# Side-chain swaps in a nanobody against a DUF4279 protein

The target is a DUF4279 domain-containing protein from Planococcaceae.

Target sequence: MEQTSFYTYIKLAGNDDFPLNEVTARLQIEPTEAWRVGDKVRPNSPLERFYTCWLYKIGPVKSLDVDDVLVPLYERFHSKVDSINALKEQYDLSVRIVVVIEIENGEKPALTIAPTFSQFASSMGAEIDIDLYAYAYSEVSHD

Starting nanobody, numbered sequentially: EVQLVESGGGVVQPGGSLRLSCVASRITVGNSLMAWYRQTPGNQRDWLATIGPQGSTRYADSVKGRFTVSRDNAKNTVYLQMNSLRPEDTALYYCRDPLGSYWGQGTLVTVSS

Folding the sequences together gives this model.
């Protein structure tokens, strides 16, 4: 039986082919995923990336509390805000925080954005984008 | 619920010009990558141009030198200036934050003699 889950990620993205290794070095955080302008979206895909992206993901976590992913993200990055803003200025980057919520079997999660998290996101000009999927109830097997 | 509204499309002769507008309501254009795409019937949307928060730009080869992307942060608006239009530029034009999942309804551009 599937359970409700969350994951979250922070993206730093830019038009130009900015140096991903410099982002890693200045933040002292390895990205969980990264791509460059011109990379294939997948092997054998005709589609290429038209922007460069540095991304760090927390989760997925089976939970009914969004803080199980937001608090770890905050803890990892809250001391990096000045470095992130310097990178944004230097390389013309956009910063986005995405929260993905996969609701299973009507298990409604607690969704509270604490003021400290809101201030953290706002300090980088980062929108919090919520991507919510509510799946149908699982049917009980009779066999 | 409309988050992006494209406008400025119309009918124009080859060699003509049009300026498209994209007004955003739920994202802050000044903090975002913003991109223009176009689509012909039966095909995927093709990326055309992107502008960064501080105004850096990148263009697809098919439009480089003819199209210019710009922004007005006070109006939360992105523009696409299209010059030297060709029949193959006929398409439905969309703007989007490529990091998001939102599409507008698009604006139709028709280039015909």
């Amino acid at each position: 039986m599937e359970q409700t889950s969350f994951y979250t990620y922070i993206k730093l993205a830019g038009n130009d082919d900015f140096p991903l290794n410099e982002v890693t070095a200045r933040l002292q955080i390895e990205p969980t995923e990264a791509w460059r302008v011109g990379d294939k979206v997948r092997p054998n895909s005709p589609l290429e990336r038209f922007y460069t992206c540095w991304l760090y993901k927390i989760g997925p976590v089976k939970s009914l509390d969004v803080d199980d992913v937001l608090v770890p993200l905050y803890e990892r990055f809250h001391s990096k805000v000045d470095s992130i803003n310097a990178l944004k200025e230097q390389y013309d980057l956009s910063v986005r925080i995405v929260v993905v919520i996969e609701i299973e079997n009507g298990e409604k999660p607690a969704l509270t954005i604490a003021p400290t998290f809101s201030q953290f996101a706002s300090s980088m000009g980062a929108e919090i984008d919520i991507d919510l999927y509510a799946y149908a109830y699982s049917e009980v097997s009779h066999d | 619920e409309v988050q992006l509204v494209e406008s400025g499309g119309g009918v124009v002769q080859p060699g003509g010009s049009l300026r498209l507008s994209c007004v955003a309501s739920r994202i802050t254009v000044g903090n975002s990558l913003m991109a223009w795409y176009r689509q012909t019937p039966g095909n995927q949307r093709d990326w055309l141009a992107t502008i960064g928060p501080q105004g850096s730009t990148r263009y697809a080869d098919s439009v480089k030198g003819r199209f210019t992307v710009s922004r007005d942060n006070a109006k939360n608006t992105v523009y696409l200036q299209m010059n030297s239009l060709r029949p193959e530029d006929t398409a439905l034009y969309y703007c989007r934050d490529p990091l998001g999942s939102y599409w507008g309804q698009g604006t139709l551009v028709t280039v015909s003699s």

Structures and binding changes are computed rather than measured, and reflect how a prediction model judges each variant's interface.

## P53→Y and Q54→D

These CDR2 swaps are predicted to impair binding severely. In the parent, P53 rests against target D92, L93 and S94, while Q54 hydrogen-bonds to the target backbone at K88 and E89. The mutant cannot be placed reliably, but tyrosine may be too bulky, and aspartate may repel target E89 and D92.

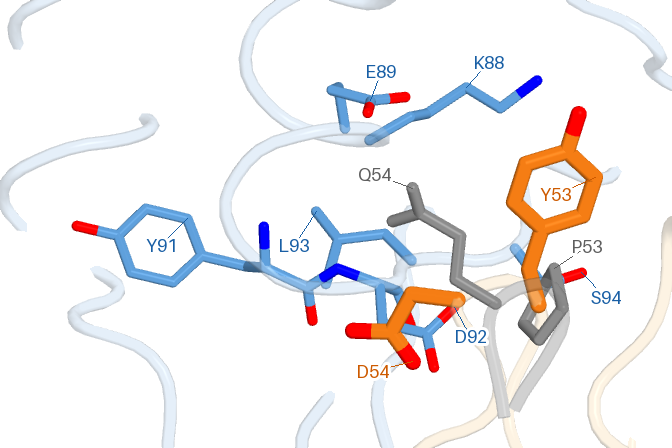
P53→Y and Q54→D overlaid on the parent's pose, with old side chains gray, new ones orange and target residues, including E89 and D92, blue. Dashes in these pictures mark polar contacts in a single prediction; the text counts only contacts that most of the models share.

## R26→H, G52→Y and R58→P

Predicted affinity is far lower, with no convincing bound arrangement. The parent's R26, in CDR1, only grazes target E127, while G52 and R58, in CDR2, sit by target N15. Tyrosine could crowd the glycine's site, and proline could distort the nanobody's backbone.

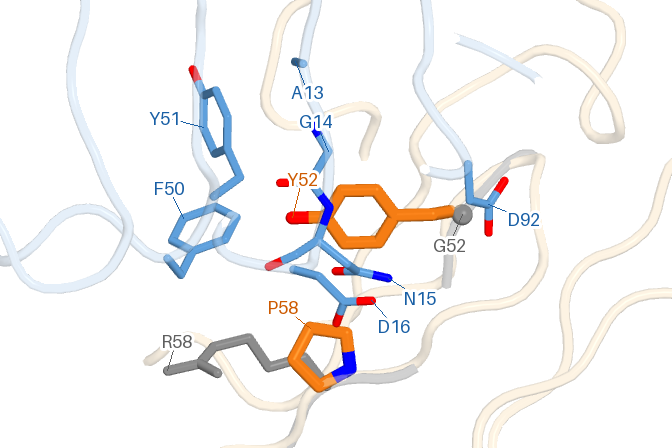
G52→Y and R58→P on the parent's pose, near target N15, D16 and D92.

## G55→P and S56→V

This CDR2 pair is expected to hurt badly. Both original residues hydrogen-bond to target D92 through their backbones, and S56 adds a bond from its hydroxyl. Valine lacks that hydroxyl and proline restricts the turn, which may explain why no dependable complex emerges.

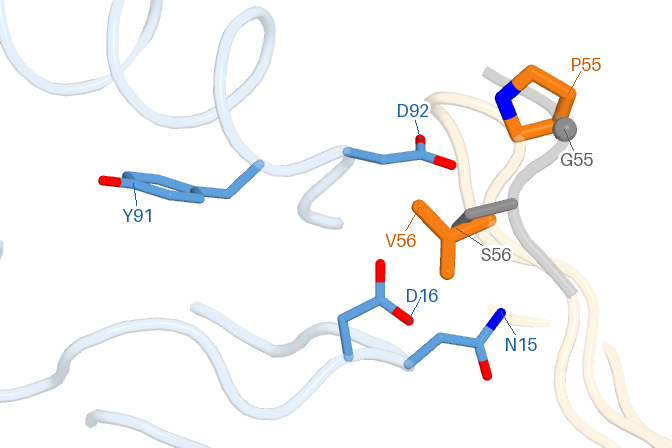
G55→P and S56→V on the parent's pose, beside target N15 and D92.

## N31→L and G100→S

Predicted affinity is essentially unchanged, so the parent stays. CDR1 residue 31 still touches target G125 and bonds to target S94 through its backbone, something leucine does as readily as asparagine. CDR3 residue 100 remains at the fringe of the interface.

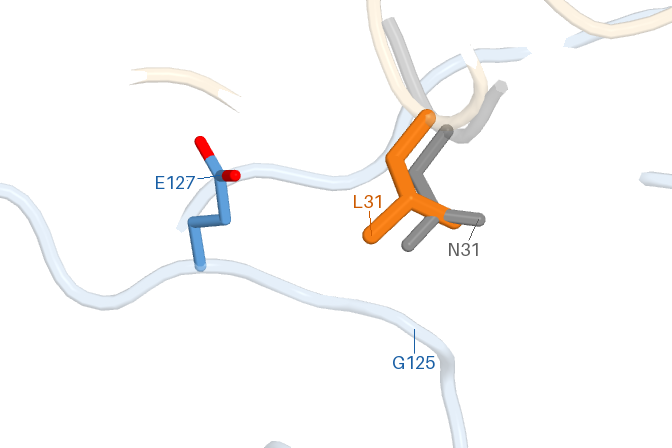
N31→L beside target G125 and E127.

## N31→L, P98→L and G100→S

With P98→L added in CDR3, the same pair is predicted to improve binding, and all three swaps enter the parent. Comparison with the previous mutant points to L98, at least in this combination. Proline touches target F50 and Y51, whereas leucine keeps only Y51, but binder S32 gains a hydrogen bond to target R96. Removing the rigid proline may let the loops settle differently.

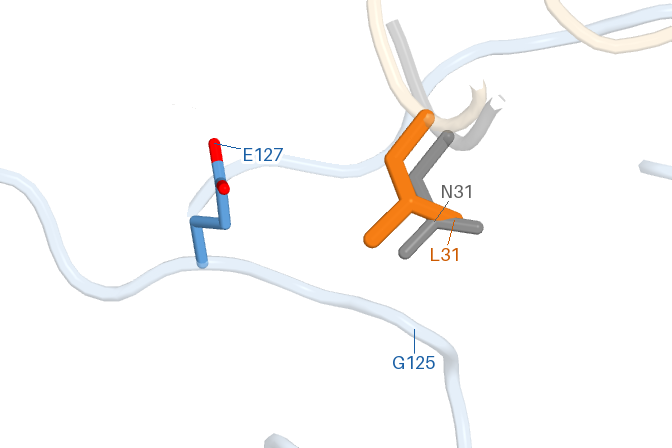
N31→L in the triple mutant, near target G125 and E127.

## T50→S and Q54→L

Predicted affinity is higher, and both CDR2 swaps carry forward. L54 gives up glutamine's side-chain hydrogen bonds but still lies against target E89 and D92, keeping its backbone bond to the latter. S50 largely withdraws from target N15, while binder R58 gains contact with target D16. With hydrogen bonds lost, the contacts do not readily explain the gain.

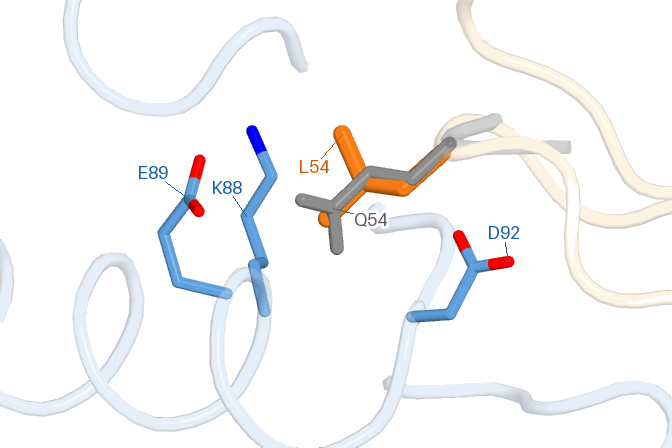
Q54→L next to target K88, E89 and D92.

## L31→M, L33→F and D97→E

Together these swaps are expected to hurt greatly, and the binding mode becomes uncertain. The parent's L33, in CDR1, nestles among target A13, G14, N15, Y51 and S94, where phenylalanine may not fit. In CDR3, D97 forms a salt bridge with target R96; glutamate keeps the charge but could misplace it.

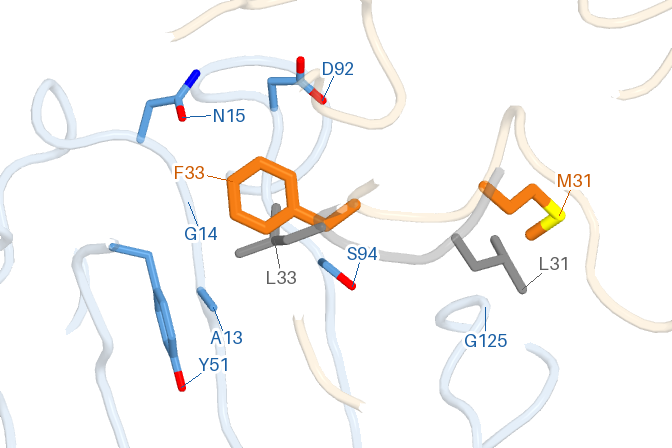
L31→M and L33→F around target A13, Y51, S94 and G125.

## S50→H and L99→Y

This mutant's predicted affinity is much lower. The parent's S50 skims target N15, and its CDR3 residue L99 leans on target Y51 and R96. Aromatic rings may overfill either space, though there is no trustworthy structure to show it.

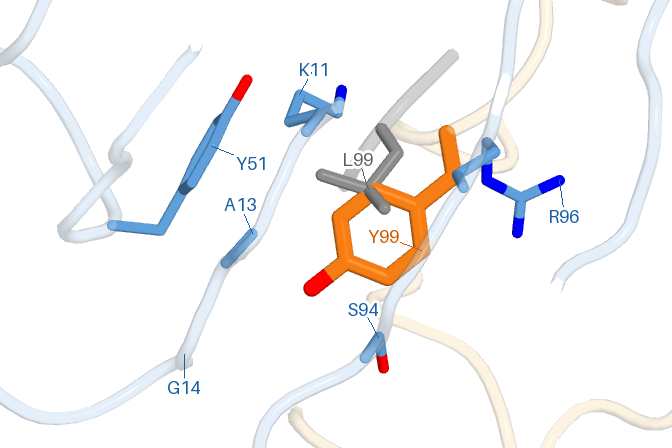
L99→Y near target K11, Y51 and R96.

## G52→A, S56→R and S101→D

The trio is expected to help, and becomes the new parent. In CDR2, R56 trades serine's side-chain bond to target D92 for a salt bridge with target D16, retaining its backbone bonds. A positive charge plausibly suits this acidic patch. A52 now presses against target D92, and binder S50 gains hydrogen bonds to target N15, although binder L31 and P53 lose some packing. D101, in CDR3, makes no lasting target contact. No single swap can be given the credit.

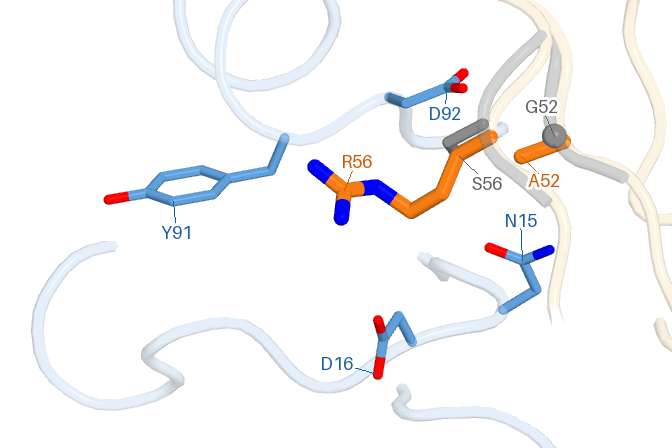
G52→A and S56→R beside target N15, D16 and D92.

## R56→S and L99→A

Shortening these side chains is predicted to impair binding. S56 loses the salt bridge to target D16. A99 still touches target R96, but loses leucine's contact with target Y51 and its backbone bond to target K11. Either swap could be responsible.

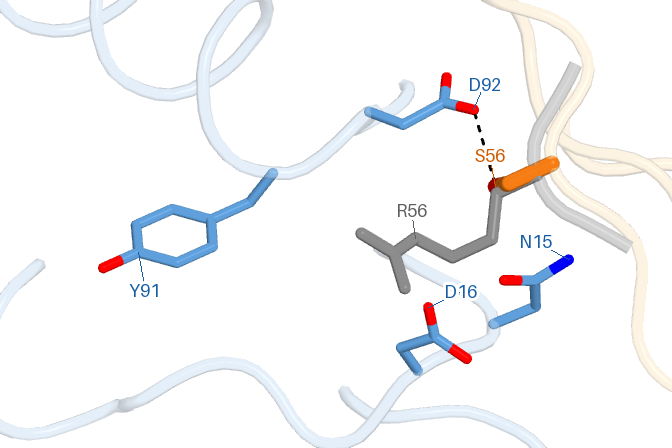
R56→S near target N15, D16 and D92.

## A52→S, R56→Y and Y102→F

Predicted affinity drops sharply, leaving no reliable placement. Serine puts a hydroxyl where the parent's A52 meets target D92, and tyrosine removes the charge facing target D16. Phenylalanine strips the hydroxyl from CDR3's Y102, which by now only brushes target D129. Their separate costs are unknown.

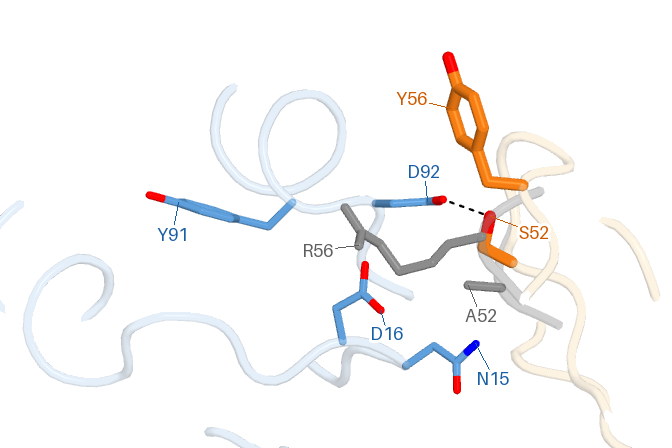
A52→S and R56→Y on the parent's pose, by target D16 and D92.

## T28→H, L33→V and R56→H

These swaps are expected to hurt. In CDR1, H28 preserves the hydrogen bonds to target E127, but the shorter V33 no longer reaches target A13, Y51 or S94. H56 offers target D16 a hydrogen bond in place of a salt bridge. Looser packing and lost charge pairing are both plausible causes.

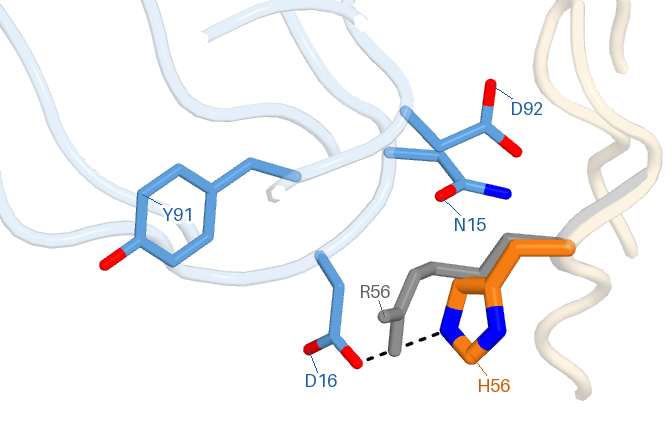
R56→H alongside target N15, D16 and D92.

## R56→Y and R58→Q

Replacing both CDR2 arginines lowers predicted affinity. Y56 hydrogen-bonds to target D16 but cannot form a salt bridge. Q58 touches target N15, yet loses arginine's bonds to the target backbone at N15 and F50. Long, positive side chains seem better suited here.

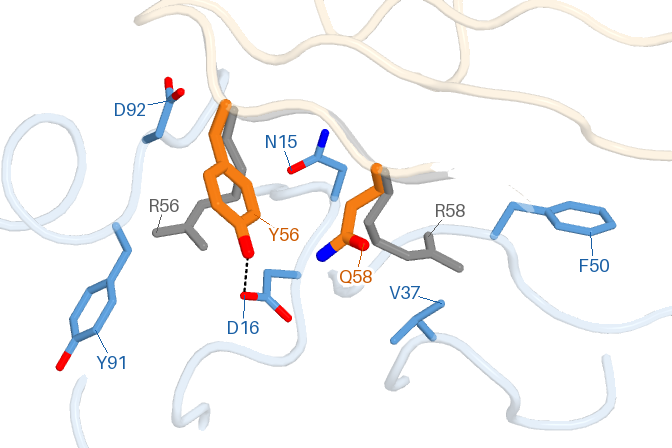
R56→Y and R58→Q among target N15, D16, F50 and D92.

## L31→Q and L54→T

Exchanging these leucines for polar residues is predicted to impair binding heavily. In the parent, their backbones bond to target S94 and D92, respectively. Threonine, branched close to the backbone, might disturb the CDR2 turn, but without a credible complex the cause stays open.

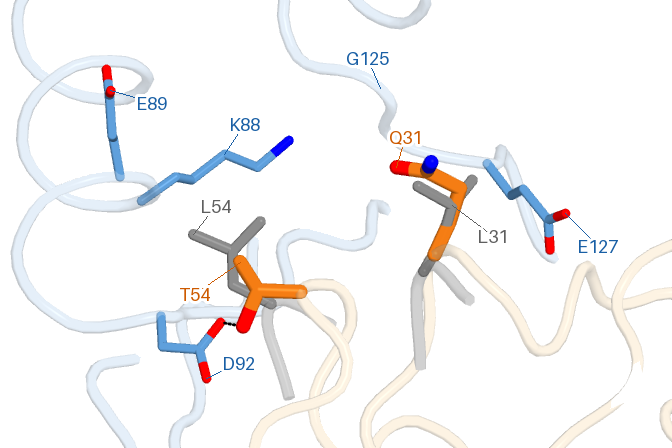
L31→Q and L54→T with target E89, D92, G125 and E127.

## S32→R, P53→T and L54→Y

Predicted affinity is far lower, and the docking is uncertain. The parent's S32, in CDR1, hydrogen-bonds to target R96, so arginine there could bring like charges together. The other swaps may disrupt how CDR2 lies along target E89, D92, L93 and S94.

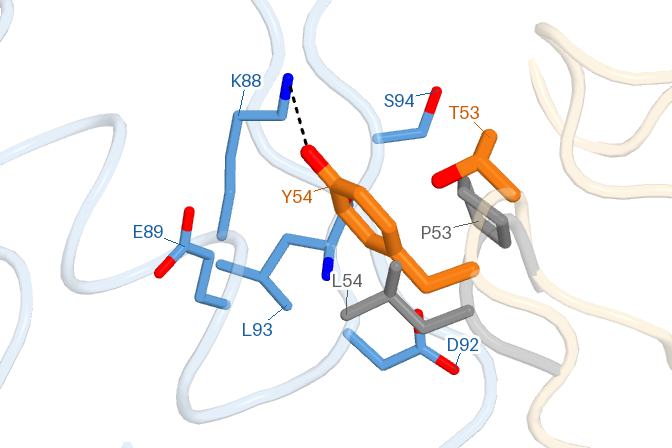
P53→T and L54→Y near target E89, D92, L93 and S94.

## The final design

The best design combines N31→L, T50→S, G52→A, Q54→L, S56→R, P98→L, G100→S and S101→D. Its interface is confidently modelled, and its predicted affinity is far higher than the starting nanobody's.

Final sequence: EVQLVESGGGVVQPGGSLRLSCVASRITVGLSLMAWYRQTPGNQRDWLASIAPLGRTRYADSVKGRFTVSRDNAKNTVYLQMNSLRPEDTALYYCRDLLSDYWGQGTLVTVSS

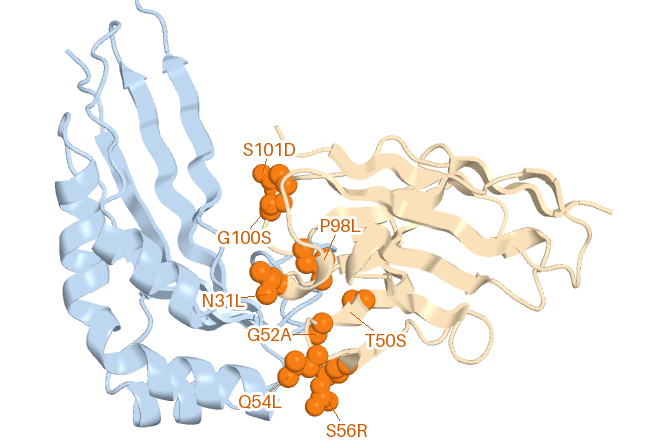
The final complex, with the target pale blue, the binder pale orange and changed side chains as orange spheres.

## What this target wants from a binder

The predictions favor a CDR2 whose backbone bonds to target N15 and D92. That loop does best with small residues at 50 and 52, leucine at 54 between P53 and G55, and arginines at 56 and 58 near target D16.

Elsewhere, they favor leucines at binder positions 33, 98 and 99 around target Y51, with binder S32 and D97 as polar partners for target R96. Binder T28 bonds to target E127, and the framework aromatics Y37 and W47, never varied, cover target F50.

Because the swaps come in groups, the warnings are tentative. The predictions disfavor mutants with aromatic rings at binder positions 33, 50, 52–54 or 99, new prolines in CDR2, shorter side chains at 33 or 99, like charges facing each other, or the loss of R56.